The target is DotC (defect in organelle trafficking protein) from Piscirickettsia.

Target sequence: MIDHALYSLEQLSNLNASNQSAYYQQQEQHLTIRLRAVKETALSLGAQAGLAAEAKIIDSFLVSYSDKLDKIFNFNQLLLQSNVLPPVISDSSNSVNVEQGAQSIRVAGRSYKIISQVRFVTAPPTWRDYLYLNYSKPELPNKILLPQNTEEETLWKESVTQGWQQGIRQAVTIYKINLNRLVRDYTGMVLYKKLLTEGLVSPVYVAKKYQGVTGDKNKVTIDDWTWAIKDKPGLQIKSQLWQPVVGKKP

Starting binder: NRRTRIKELLEATIPFIEAQHEAFDLFEALSSSDDDDDDDDDDRDALAAADDSKKKTKKSRRRALRRL

In silico complex, binder last:
């Protein structure tokens, strides 16, 4: 690059691969960096495209089940008063095995846990909120990162194929995670309603507070009300509270 | 293979959720069949402080002042 000095006959006579100058090493590093960049670009593009392609197929499959899923995941029936979504109860002794159709539920002991608390919602959740993947196709990379010779074309094709397969596997993994989360949340809300009738959890209390006249110099609201959750559900683990109030007689 | 597995997972989930509904519906039927009167009674808890306007709703079946 900057070598304006002439080579000596001795220097040229003694060249071999093992005594190569930093120049040859630097060239190899530069070529390796380029090939790595082409490979990484192909892997990334392939993965994003494979993810988007499989996600679209999964979403289309889910559309074909829409009627059935709408019937079985009915969050609207689970809403509490004042548009409050129930807490999610987990039964740590019962595990949902989605891969085997949940045929093996273990009941070795009863251990319940609140893993998500009540909240106000404007509309009940739907299975669509959980399961649709909605991945967009990727943008193509900068032209300089596209293959420019036969070696790079071969590397590109191998790497894009590898990336595509990784993207497909990722879409399936995300689907499984989302399905497990949907099942967990839905069955946990159903479980809350069951435990509520059995006295094992406390109800939610919603209060409204009259604010009267509110506002500032530019806006006034009259008869303003706010809604607040006063008491959140808790687990009742003490069995004496399940019994009639025998000890309450003073 | 992958798509078959996705279908199998969803199809296994459906009867599991349906079984949860069936158990829940049975329990609801048993617990609500005669519950006109003592349901909630206890909201005796009653909390705060909603006002008179509340008493003109379906709460009229309960004591009008049943809120804390």
């Amino acid at each position: 690059m900057i070598d304006h000095a002439l080579y000596s006959l001795e220097q040229l006579s003694n060249l071999n691969a093992s005594n190569q100058s930093a120049y040859y090493q630097q060239q190899e590093q530069h070529l390796t960096i380029r090939l790595r960049a082409v490979k990484e670009t192909a892997l990334s593009l392939g993965a994003q495209a494979g993810l988007a392609a499989e996600a679209k197929i999964i979403d289309s499959f889910l559309v074909s089940y829409s009627d059935k899923l709408d019937k079985i995941f009915n969050f609207n029936q689970l809403l509490l008063q004042s548009n409050v979504l129930p807490p999610v109860i987990s039964d740590s002794s019962n595990s949902v095995n989605v891969e085997q159709g949940a045929q093996s539920i273990r009941v070795a002991g009863r251990s319940y846990k609140i893993i998500s608390q009540v909240r106000f919602v404007t509309a009940p959740p739907t299975w669509r909120d959980y399961l649709y993947l909605n991945y967009s196709k990727p943008e193509l990379p900068n032209k300089i990162l596209l293959p420019q010779n036969t070696e790079e074309e071969t590397l590109w094709k191998e790497s894009v194929t590898q990336g595509w397969q990784q993207g497909i596997r990722q879409a399936v993994t995300i689907y499984k995670i989302n399905l497990n989360r949907l099942v967990r949340d839905y069955t946990g809300m159903v479980l809350y309603k069951k435990l509520l009738t059995e006295g094992l959890v406390s109800p939610v209390y919603v209060a409204k507070k009259y604010q009267g006249v509110t506002g500032d110099k530019n806006k006034v609201t009259i008869d303003d009300w706010t809604w607040a959750i006063k008491d959140k559900p808790g687990l009742q683990i003490k069995s004496q509270l399940w019994q009639p109030v025998v000890g309450k007689k003073p | 293979n992958r798509r078959t597995r996705i279908k199998e997972l969803l199809e296994a989930t459906i009867p599991f959720i349906e079984a949860q509904h069936e158990a829940f519906d049975l329990f609801e039927a048993l617990s609500s069949s005669d519950d006109d009167d003592d349901d909630d009674d206890d909201d005796r808890d009653a909390l705060a402080a909603a006002d008179d306007s509340k008493k003109k709703t379906k709460k009229s079946r309960r004591r009008a002042l049943r809120r804390l």

Every structure and binding outcome here is a computational prediction, with no measurements behind it.

## Mutant 1: D45E

D45E lengthened an acidic side chain in the binder's second helix. The starting design had no reliable pose, so Asp45 had no assignable partners. The takeaway was that predicted binding held steady. The mutant did not dock convincingly either and was set aside.

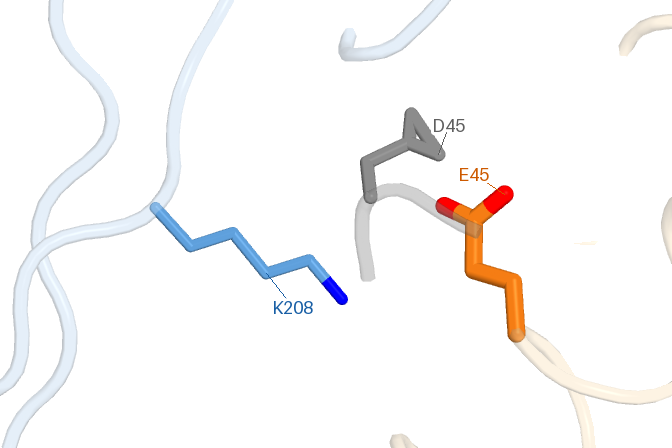
D45E near target Lys208, with the old binder overlaid on the new pose: old side chain gray, new one orange, target residues blue. The close-ups each come from a single predicted structure, whose polar contacts are dashed; the text goes by what most predictions agree on, which may be fewer bonds.

## Mutant 2: L9F

L9F put an aromatic ring in the first helix, where Leu9 likewise had no known contacts. This variant was a drop, predicted to bind worse. With neither version confidently placed, the structures offered no explanation.

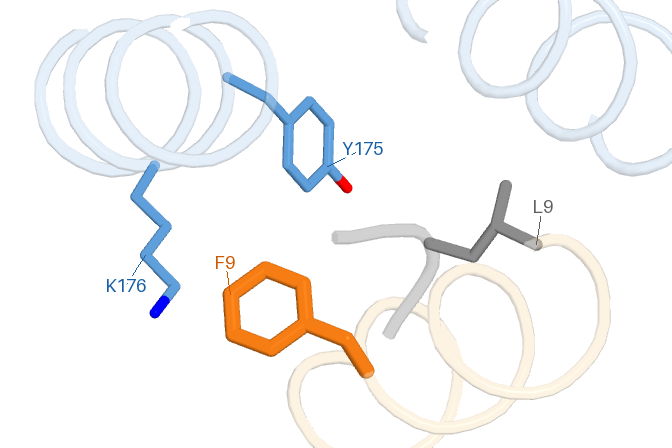
L9F near target Tyr175 and Lys176, with the old binder overlaid.

## Mutant 3: R5E

R5E reversed the charge of Arg5, another first-helix residue without established partners. The result was likely a better binder, and it became the parent sequence. A credible pose appeared, with Glu5 packing against target Lys176 and forming a salt bridge to it. Replacing a potential repulsion with an attraction probably helped the helix settle.

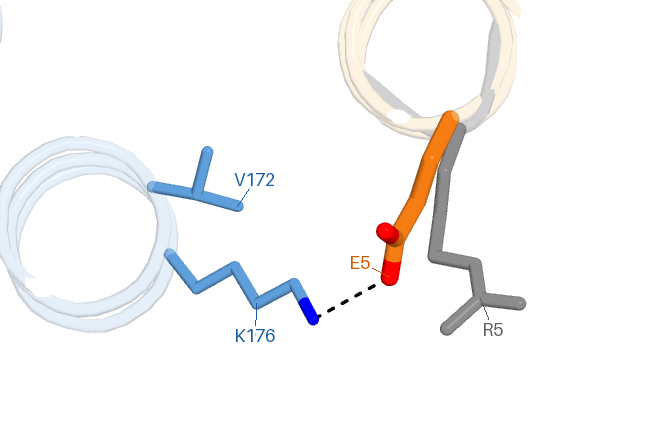
R5E with target Val172 and Lys176.

## Mutant 4: R66Q

R66Q removed a charge from the second helix, where Arg66 had no consistent target contact. Predicted engagement remained steady, and the parent sequence stayed. The pose shifted, but Gln66 found no lasting partner either.

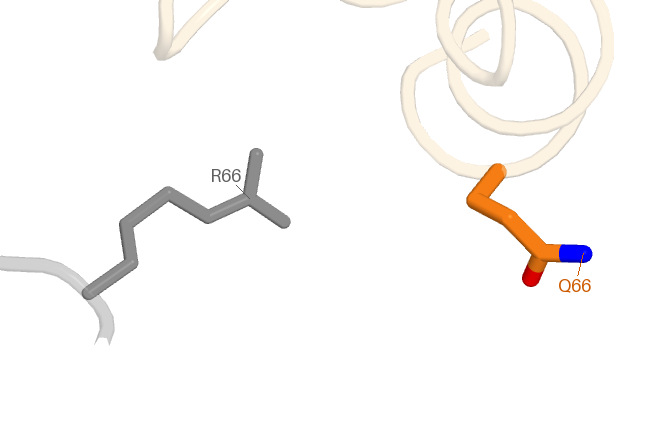
R66Q with the old binder overlaid and no target residue close enough to draw.

## Mutant 5: L10V

L10V shortened Leu10, which packed from the first helix against target Phe61, Tyr65 and Leu69. The mutant was predicted to bind more loosely and was discarded. It no longer had a trustworthy pose. Valine probably could not reach far enough into this hydrophobic patch, and its beta-branching also suits a helix less well.

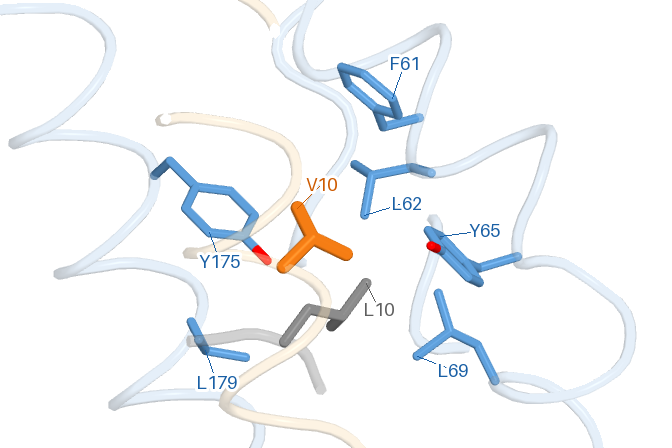
L10V with target Phe61, Leu62, Tyr65, Leu69, Tyr175 and Leu179.

## Mutant 6: R3E

R3E flipped the charge of Arg3, which lay against target Ile57 near the binder's N-terminus. The variant kept its predicted affinity and was not adopted. It docked differently, with Glu3 making no stable contact, so the Ile57 contact appeared dispensable.

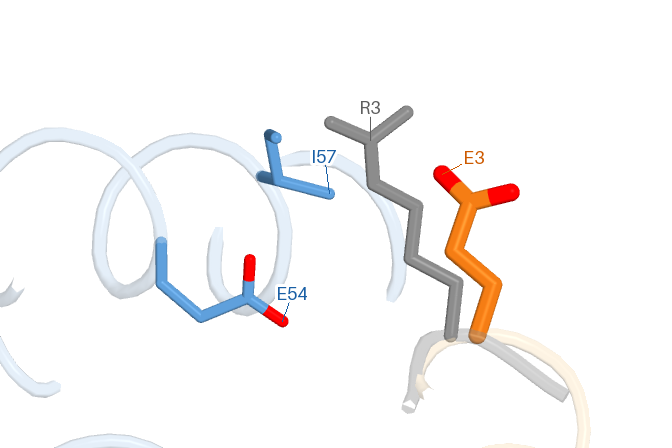
R3E with target Glu54 and Ile57.

## Mutant 7: H21N

H21N replaced a ring with a small amide in the first helix. His21 packed on target Ile72 and Tyr186, and hydrogen-bonded to Tyr186 and the Ile72 backbone. Here, predicted binding improved greatly, and H21N joined R5E in the parent sequence.

Asn21 preserved the hydrogen bonds and the Tyr186 packing but stopped packing on Ile72. As the pose shifted, binder Gln20 gained contact with target Thr187, and binder Phe27 with target Lys194. The smaller residue may have satisfied the same polar partners while letting the helix seat better farther along.

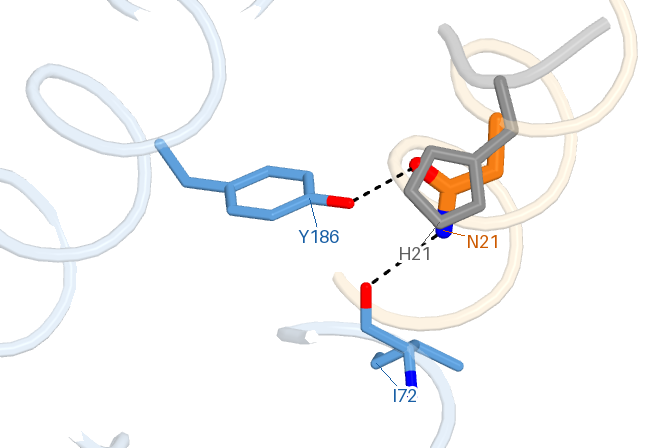
H21N with target Ile72 and Tyr186.

## Mutant 8: L47V

L47V trimmed Leu47, a second-helix residue that only grazed target Tyr205. The prediction was no gain, no loss, so Leu47 stayed. Val47 had no persistent contact, and binder Gln20 slipped off target Thr187 in the shifted pose. Neither contact seemed essential.

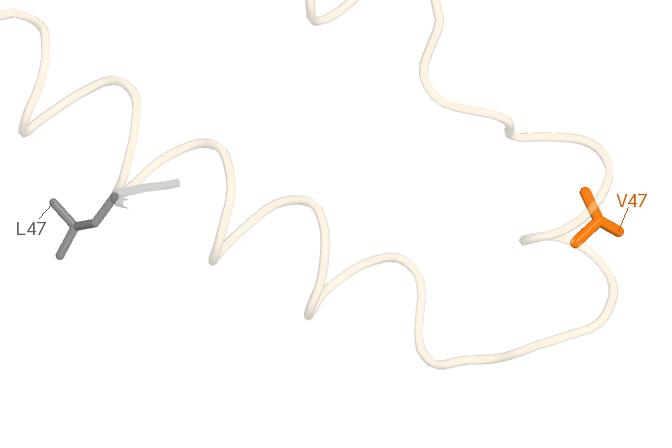
L47V with the old binder overlaid and no target residue within drawing range.

## Mutant 9: L65F

L65F enlarged binder Leu65, which had no regular partner from its place near the end of the second helix. The mutant was likely on par with the parent sequence and was passed over. The pose moved, but the ring found no stable place to pack.

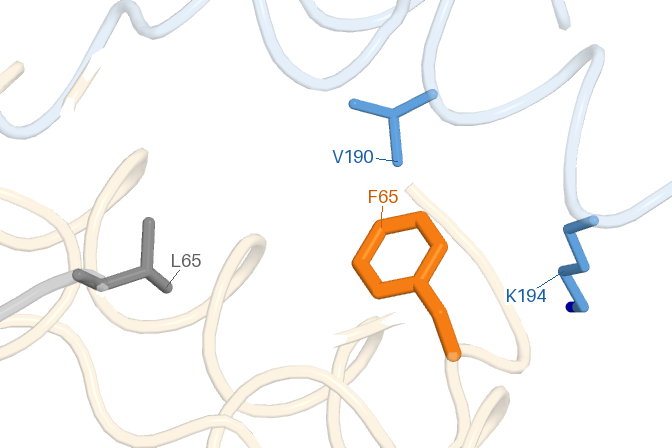
L65F near target Val190 and Lys194, with the old binder overlaid.

## Mutant 10: R2Q

R2Q neutralized Arg2, which rested on target Ile168 and Val172 at the start of the first helix. Modelled engagement stayed level, and the mutation was not kept. In a shifted pose, Gln2 packed on target Arg169 and Val172, suggesting that the positive charge was unnecessary.

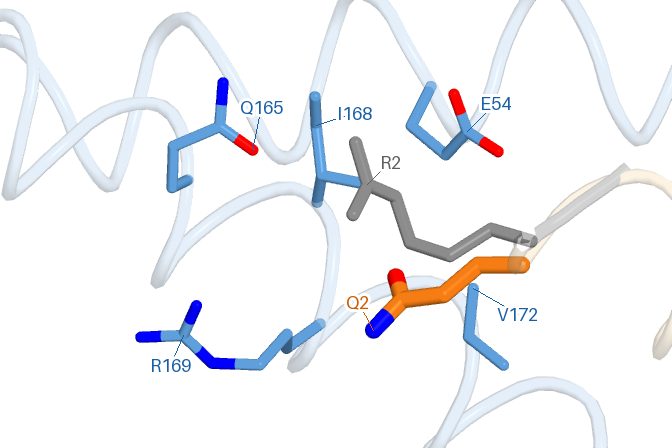
R2Q with target Glu54, Gln165, Ile168, Arg169 and Val172.

## Mutant 11: R2N

R2N put a shorter amide in place of the same arginine, with its contacts to target Ile168 and Val172. This mutant was expected to bind much like the parent sequence, so Arg2 remained. The pose shifted and Asn2 touched only Val172. Apparently length mattered little here too.

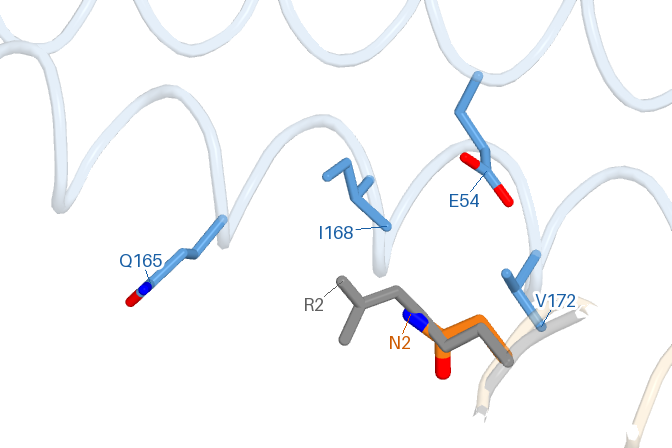
R2N with target Glu54, Gln165, Ile168 and Val172.

## Mutant 12: K7R

K7R exchanged one basic residue for another in the first helix, where Lys7 lay against target Phe61. Computed affinity was essentially unchanged, and Lys7 was retained. Arg7 packed on the same ring despite a pose shift, probably because both side chains offer a long aliphatic stem.

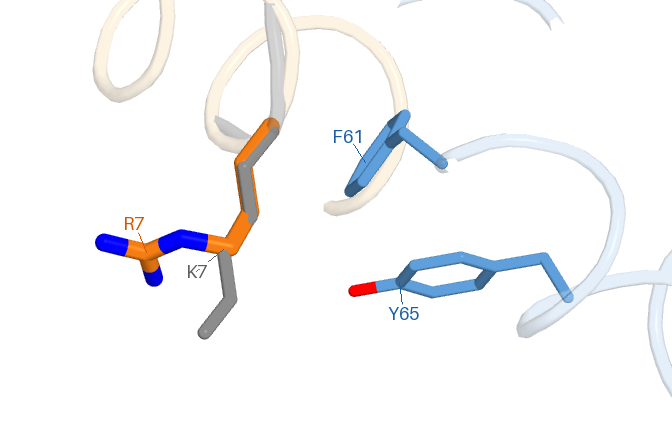
K7R with target Phe61 and Tyr65.

## Mutant 13: A48P

A48P introduced proline into the second helix at Ala48, which had no sustained target contact. Predicted binding held steady, leaving the parent sequence as it was. The pose moved and Pro48 just brushed target Gln81. Proline usually disrupts helices, so this stretch probably contributed little to the interface.

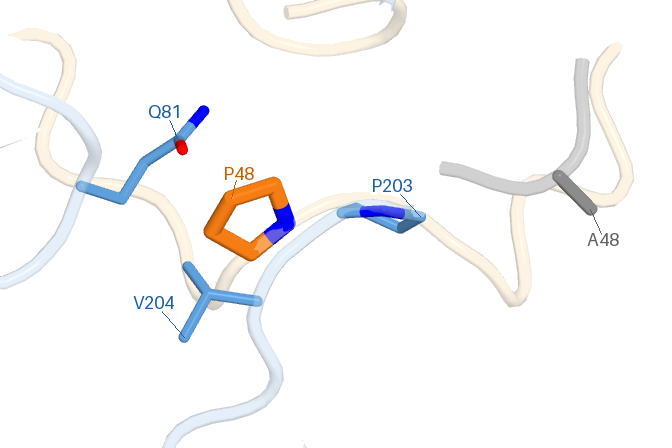
A48P near target Gln81, Pro203 and Val204, with the old binder overlaid.

## Mutant 14: F27G

F27G removed the side chain of first-helix Phe27, which packed against target Lys194, Thr197, Glu198 and Val245. This one was a drop, with weaker predicted binding. Gly27 made no steady contact, the pose shifted, and binder Gln20 lost target Thr187. Since L47V had shed that Gln20 contact without penalty, the likelier causes were the missing ring and glycine's tendency to loosen helices.

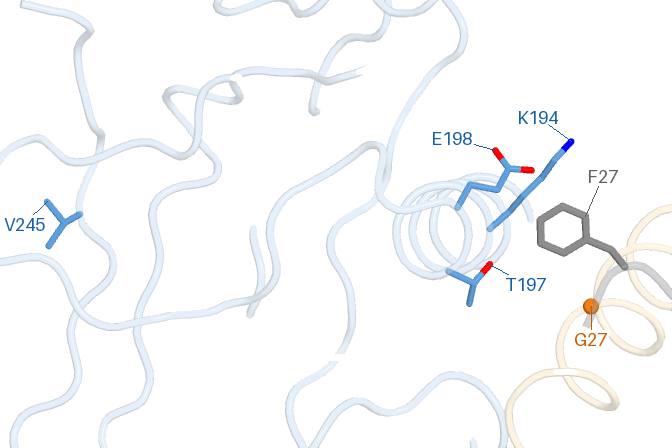
F27G with target Lys194, Thr197, Glu198 and Val245.

## Mutant 15: L65K

L65K placed a charge at binder Leu65, still without a consistent target partner. It was likely an equal of the parent sequence and was not carried forward. Lys65 also stayed unengaged as the pose shifted. Like L65F, it suggested that side-chain chemistry mattered little while this position was off the interface.

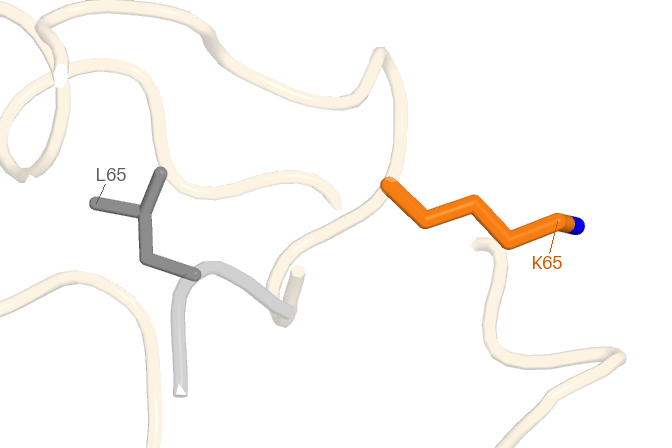
L65K with the old binder overlaid and no target residue near enough to show.

## Mutant 16: R61Y

R61Y substituted an aromatic residue for second-helix Arg61, which made no stable target contact. Predicted engagement strengthened, and the mutation was kept. Binder Tyr61 hydrogen-bonded to target Asn180 and packed on Val183, a mixed surface that suits a ring bearing a hydroxyl.

The pose shifted, bringing binder Leu9 onto target Leu179, binder Phe16 onto target Thr187, and binder Leu65 onto target Lys176. Meanwhile, binder Glu5 lost its packing and salt bridge with Lys176, and binder Leu10 left target Leu69. Anchoring the second helix and adding packing along the first plausibly outweighed those losses.

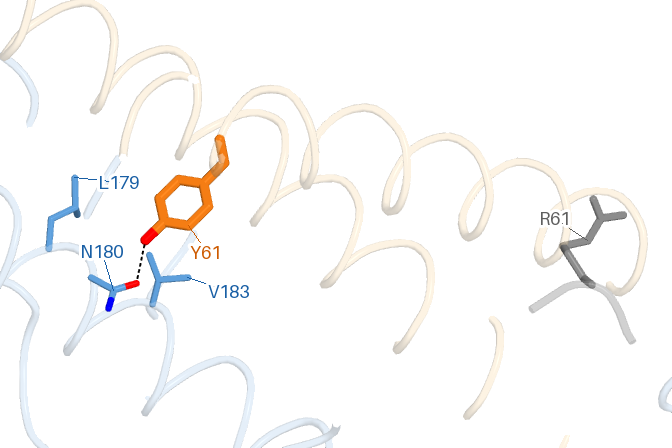
R61Y with target Leu179, Asn180 and Val183, with the old binder overlaid.

## The resulting design

The best design combined R5E, H21N and R61Y. It had a confidently modelled interface and was predicted to bind far better than the start.

Final binder: NRRTEIKELLEATIPFIEAQNEAFDLFEALSSSDDDDDDDDDDRDALAAADDSKKKTKKSYRRALRRL

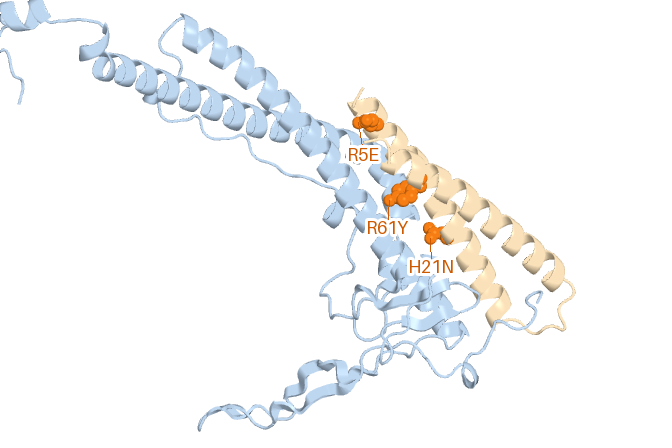
The final complex, with the target pale blue, the binder pale orange and the mutated side chains as orange spheres.

## What the predictions favor

The predictions favor a helix with a long hydrophobic face. Binder Ile6, Leu9, Leu10, Ile14, Phe16 and Ile17 covered a target surface including Phe61, Tyr65, Ile72, Tyr175, Leu179 and Val183, with binder Phe24 and Phe27 extending the face to target Lys194. The mutants support leucine's reach at binder position 10 and a large ring at 27, while most other assignments rest on modelled contacts alone.

Among the binder's polar positions, the models favor a compact hydrogen-bonding residue at 21, facing target Tyr186 and the Ile72 backbone, and tyrosine at 61, facing target Asn180 and Val183. Glutamate at 5 helped establish a pose, though its salt bridge did not last. Binder Glu11 and Glu18 paired with target Tyr65 and Lys68 but were never varied.

Binder positions 2, 3, 7, 47, 48 and 66 tolerated the substitutions tried, as did 65 before it joined the interface. The changes to avoid are shrinking Leu10, stripping Phe27 and, on evidence from an undocked design only, enlarging Leu9 to phenylalanine.